The target was a DUF982 domain-containing protein from Mesorhizobium sp.

Target sequence: MKVGSFSHPIHVFVGLGFPYEISSVMEACQVLDEWSGSRTSIHAATSAACRSALAGKTDVESARLAFEAFALAQGILAPDALQAGDEQSDRFSVSVN

Starting nanobody, numbered sequentially like the target: EVQLQASGGGLVQAGGSLRLSCAASGSFLLPLGSAWYRQSPGKERELVAKSEAGITTYADSVKGRFTISNDAAKNTVDLQMNSLKPEDTAVYYCNAILVIRRGGRYTLEDVWGQGTQVTVSS

Every structure and effect on binding described here was computed, and none was measured.

## Round 1: Val99

Once lysine stood in place of the binder's Val99, predicted affinity was lower. This CDR3 valine had rested against the target's Ala69, and the variant could not be placed reliably. A long, charged side chain probably made a poor partner for alanine's methyl group. The starting design remained the template.

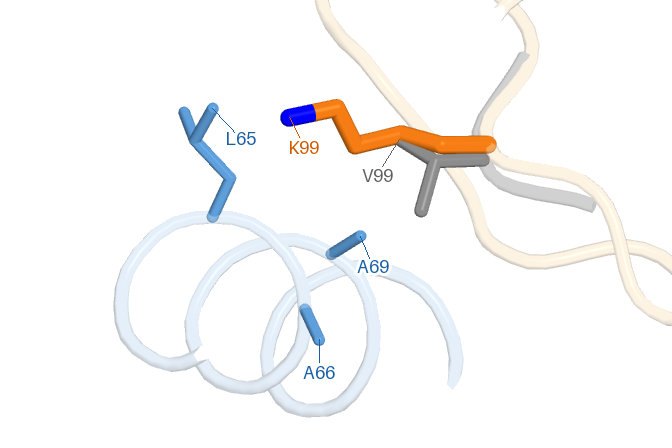
Lysine (orange) in place of Val99 (gray), overlaid on the earlier pose near target Leu65, Ala66 and Ala69 (blue). Here and below, any dashes link polar atoms that lie close in one sampled model; only those that persist from model to model count as bonds in the text.

## Round 2: Tyr106

Introducing threonine in place of Tyr106 lowered the binder's predicted affinity. The CDR3 tyrosine had only grazed the target's Ala69 and Leu72, yet the variant had no dependable pose. Such faint contacts did not explain the loss, and the change was dropped.

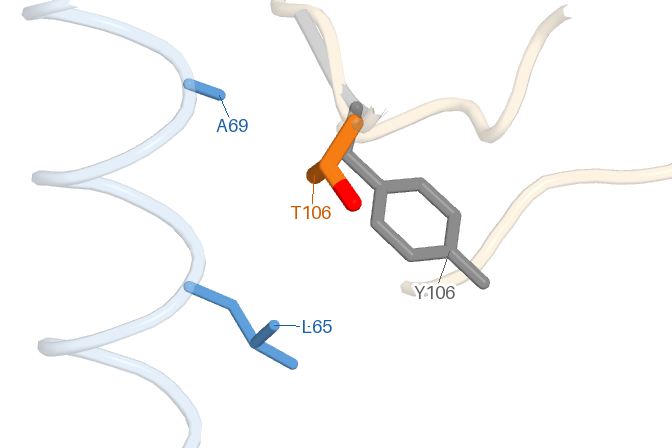
Threonine in place of Tyr106, near target Leu65 and Ala69.

## Round 3: Leu108

The computed effect of tryptophan in place of Leu108 was negative. This CDR3 leucine had sat against the target's Ile42, Ala69 and Phe70, and with tryptophan no convincing complex formed. The patch was hydrophobic, so the ring's bulk seemed the likelier problem. Leucine stayed.

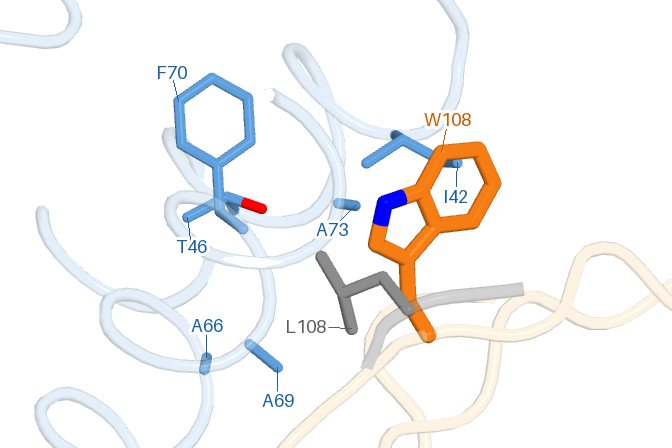
Tryptophan in place of Leu108, overlaid on the earlier pose near target Ile42, Ala69 and Phe70.

## Round 4: Gly33

With serine in place of Gly33, predicted affinity was much higher. The CDR1 glycine had made no consistent contact, and serine merely brushed the target's Ala45, too little to account for the gain. Serine allows fewer backbone conformations than glycine and may have steadied the loop. This variant became the template.

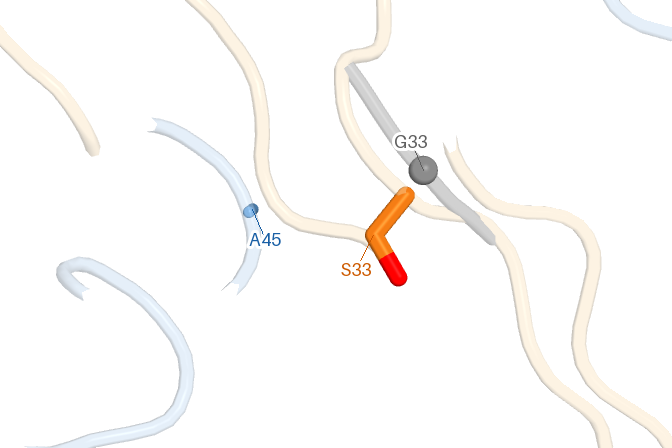
Serine in place of Gly33 near target Ala45, with the old binder overlaid on the new pose.

## Round 5: Leu32

Introducing isoleucine in place of Leu32 sharply lowered predicted affinity. The CDR1 leucine had bridged the target's Ala45 and Ala66, whereas the variant's placement was uncertain. Isoleucine is as large and as hydrophobic but branches nearer the backbone, which suggested that shape mattered here. The template kept leucine.

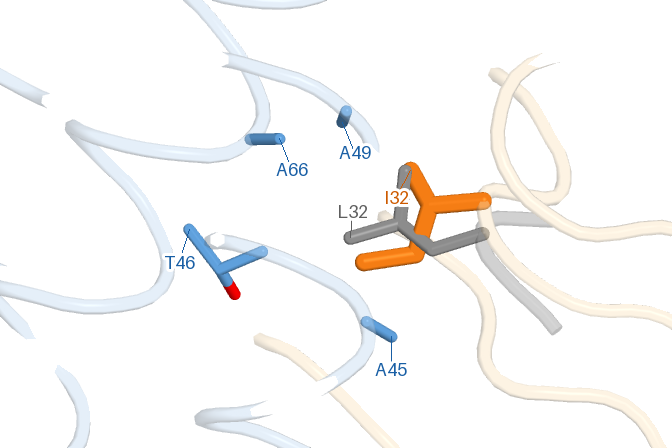
Isoleucine in place of Leu32, near target Ala45, Thr46, Ala49 and Ala66.

## Round 6: Leu108

The modelled effect of tryptophan in place of Leu108, now alongside Ser33, was strongly negative. Leucine's contacts with the target's Ile42, Ala69 and Phe70 again gave way to an unreliable pose. Ser33 had apparently done nothing to make room for the ring, and the change was discarded.

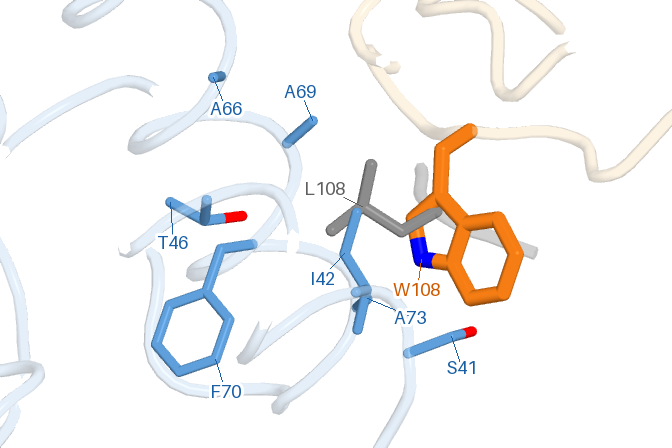
Tryptophan in place of Leu108, near target Ile42, Ala66, Ala69 and Phe70.

## Round 7: Leu32

Once glutamate stood in place of Leu32, predicted affinity was far lower. Leucine had covered the target's Ala45 and Ala66, and the variant had no trustworthy pose. Neither alanine side chain could compensate a carboxylate for losing its water, a plausible cost on top of the altered shape. The template stood.

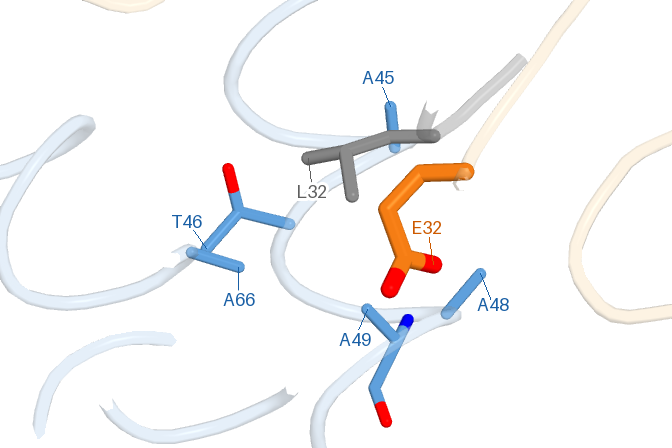
Glutamate in place of Leu32, overlaid on the earlier pose near target Ala45, Ala49 and Ala66.

## Round 8: Leu108

Introducing arginine in place of Leu108 greatly reduced predicted affinity. Where leucine had met the target's Ile42, Ala69 and Phe70, arginine gave no credible arrangement. Like tryptophan it probably needed too much room, and it also brought charge to a nonpolar patch. It was not kept.

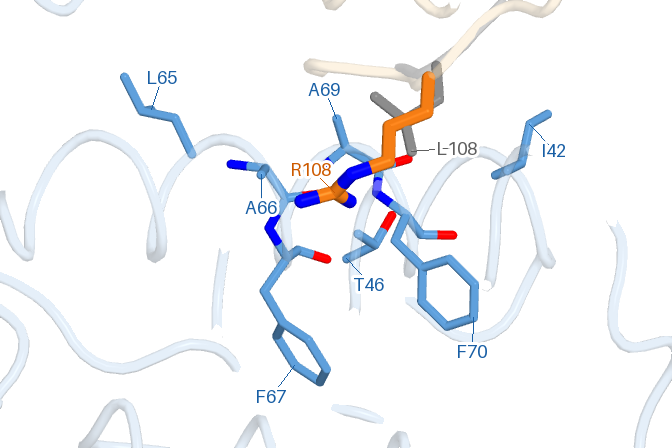
Arginine in place of Leu108, overlaid on the earlier pose near target Ile42, Ala69 and Phe70.

## Round 9: Tyr106 and Thr107

The predicted effect of threonine in place of Tyr106, together with valine in place of Thr107, was negative. In this template Tyr106 lay against the target's Leu65, as did its replacement. Thr107 had pressed on the target's Leu72, while valine only skimmed Ala69 and Leu72. The binder's Leu30 picked up the target's Ser62.

Looser packing at 107 may have contributed, but threonine at 106 had already fared poorly alone, so the blame could not be assigned. Both changes were dropped.

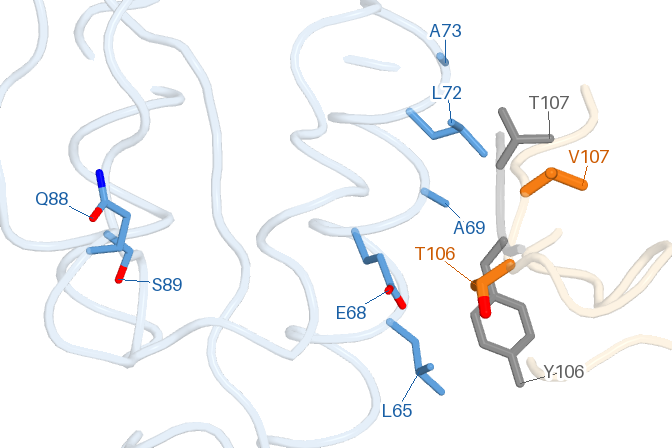
Threonine in place of Tyr106 and valine in place of Thr107, near target Leu65, Ala69 and Leu72.

## Round 10: Leu32

With valine in place of Leu32, predicted affinity was much lower. Leucine's bridge between the target's Ala45 and Ala66 was replaced by a doubtful pose. Valine is shorter and shares isoleucine's early branch, supporting the idea that the site needed leucine's reach and shape as well as its hydrophobicity. The template was unchanged.

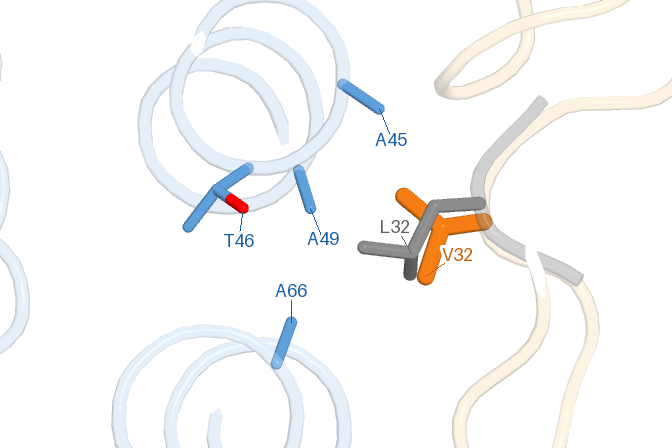
Valine in place of Leu32, near target Ala45, Thr46, Ala49 and Ala66.

## Round 11: Pro31 and Tyr106

Introducing leucine in place of Pro31 and glycine in place of Tyr106 raised predicted affinity. Neither residue at 31, in CDR1, held a steady contact. Glycine gave up tyrosine's packing against the target's Leu65 and lightly touched Ala69 and Leu72. The binder shifted, and its Leu30 gained the target's Ser62 and Ala66.

Losing a proline and gaining a glycine may have let both loops settle differently, though neither change could be credited alone. The tyrosine ring was evidently dispensable in this setting, and both changes entered the template.

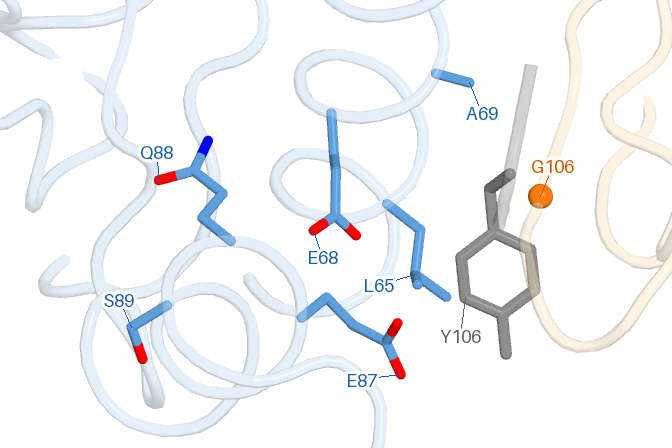
Glycine in place of Tyr106, near target Leu65, Glu68 and Ala69.

## Round 12: Ser33 and Arg105

The computed effect of tyrosine in place of both Ser33 and Arg105 was strongly negative. Tyr33 brushed the target's Ala45 just as serine had. In CDR3, Arg105 had lain against the target's Leu72, whereas Tyr105 met Leu77, in a loop. The binder's Leu32 also lost the target's Ala45.

A ring at 33 may have disturbed its neighbor, or losing arginine's charge near the target's Glu68 may have hurt. The two could not be separated, and neither change was kept.

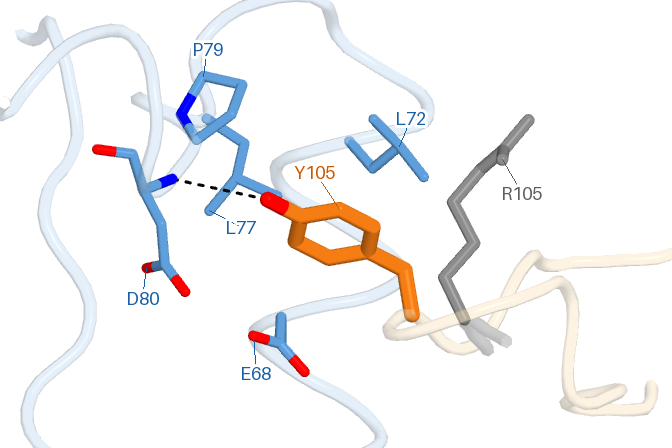
Tyrosine in place of Arg105, near target Glu68, Leu72 and Leu77.

## Round 13: Leu108

Once alanine stood in place of Leu108, predicted affinity was higher. Alanine lost leucine's contact with the target's Phe70 but kept Ile42 and Ala69, and its backbone formed a hydrogen bond with the backbone of Ala69. The binder's Thr107 gained contact with the target's Leu72, while Leu32 lost Ala45.

The smaller side chain probably let CDR3 draw closer to the helix, which would also fit the results with tryptophan and arginine. Alanine joined the template.

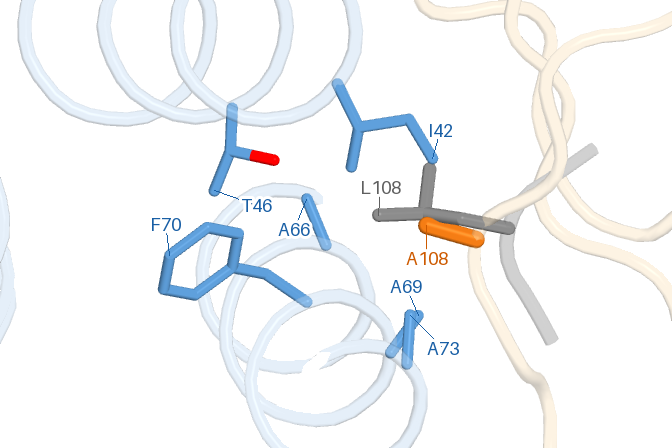
Alanine in place of Leu108, near target Ile42, Ala69 and Phe70.

## Round 14: Leu30 and Leu32

Introducing phenylalanine in place of both Leu30 and Leu32 cut predicted affinity steeply. Leu30 had covered the target's Ser62, Leu65 and Ala66, with Leu32 also on Ala66, and the variant could not be positioned with confidence. Two rigid rings may have crowded this surface. Since every other replacement of Leu32 had done badly, the round said little about position 30 alone. Both leucines stayed.

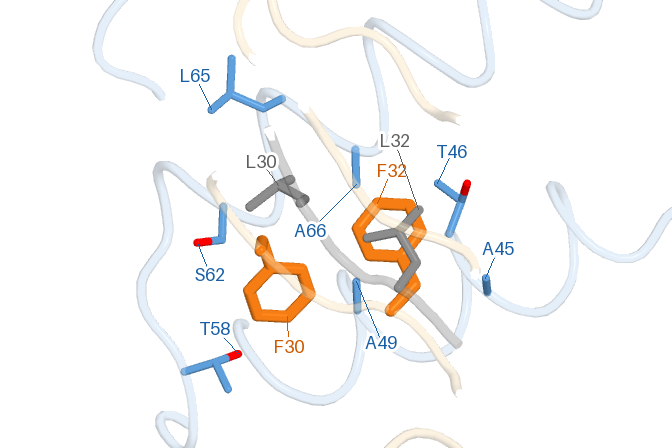
Phenylalanine in place of Leu30 and Leu32, near target Ala45, Ser62, Leu65 and Ala66.

## Round 15: Ile97

The modelled effect of arginine in place of Ile97 was strongly negative. This CDR3 isoleucine had nestled against the target's Ser41, Ile42 and Ala45, and arginine left the pose uncertain. The compact, mostly nonpolar site presumably suited neither its length nor its charge. The template kept isoleucine.

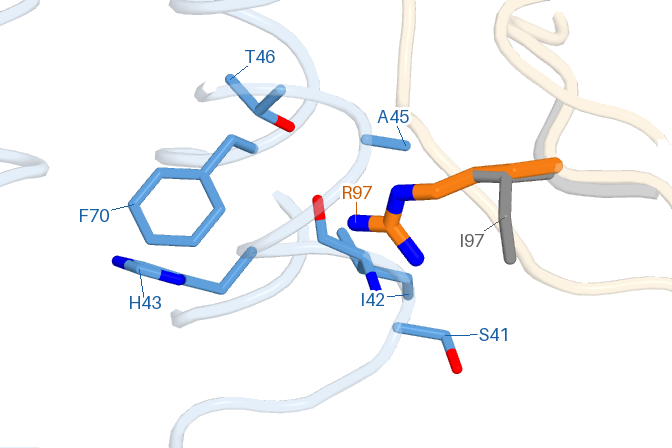
Arginine in place of Ile97, overlaid on the earlier pose near target Ser41, Ile42 and Ala45.

## Round 16: Thr107 and Asp110

With serine in place of Thr107 and asparagine in place of Asp110, predicted affinity was essentially unchanged. These CDR3 positions kept their contacts with the target, 107 on Leu72 and 110 on Ile42. Unless the effects cancelled, neither threonine's methyl group nor aspartate's charge mattered much. The template was retained.

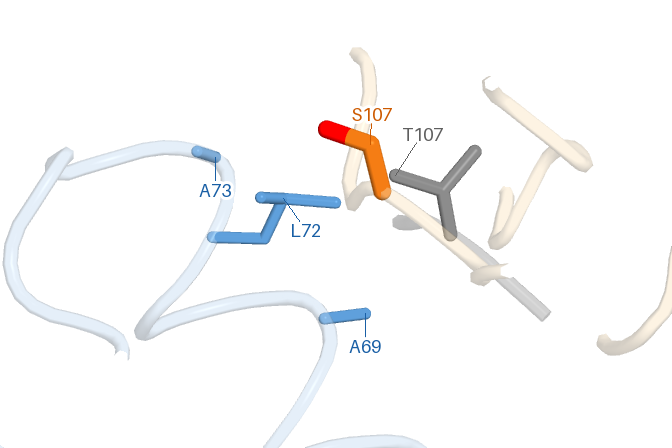
Serine in place of Thr107, near target Ala69, Leu72 and Ala73.

## The final design

The best design was the template from round 13, carrying leucine in place of Pro31, serine in place of Gly33, glycine in place of Tyr106 and alanine in place of Leu108. It was predicted to bind far better than the start, with a confidently modelled interface.

Final sequence: EVQLQASGGGLVQAGGSLRLSCAASGSFLLLLSSAWYRQSPGKERELVAKSEAGITTYADSVKGRFTISNDAAKNTVDLQMNSLKPEDTAVYYCNAILVIRRGGRGTAEDVWGQGTQVTVSS

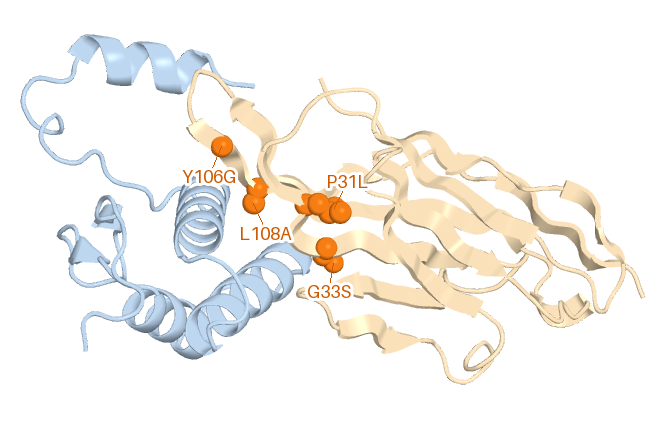
The final complex, with the target pale blue, the binder pale orange and side chains differing from the start as orange spheres.

## What this target wants

The predictions favored close, mostly nonpolar packing against an alanine-rich helical surface. In CDR1, Leu30 covered the target's Ser62, Leu65 and Ala66, and position 32, also on Ala66, preferred leucine to everything tried. Serine beat glycine at 33 despite little contact. In CDR2, Glu52 lay against the target's Ala45 and Ala48, and Ala53 against Ala48, though neither was varied.

In CDR3, the predictions favored compact hydrophobic residues: Ile97 on the target's Ser41, Ile42 and Ala45, Val99 on Ala69, and a small alanine at 108, whose backbone hydrogen-bonded to Ala69. Arg105 lay along the target's Leu72 and formed a salt bridge with Glu68, although its contribution was never isolated. Modest polar side chains sufficed at 107 and 110, and glycine at 106 was favored in combination with leucine at 31.

The predictions argued against charge at binder positions 32, 97, 99 and 108, bulk at 108, branching near the backbone at 32, and threonine at 106. Paired aromatic replacements at 30 and 32, or at 33 and 105, were also disfavored.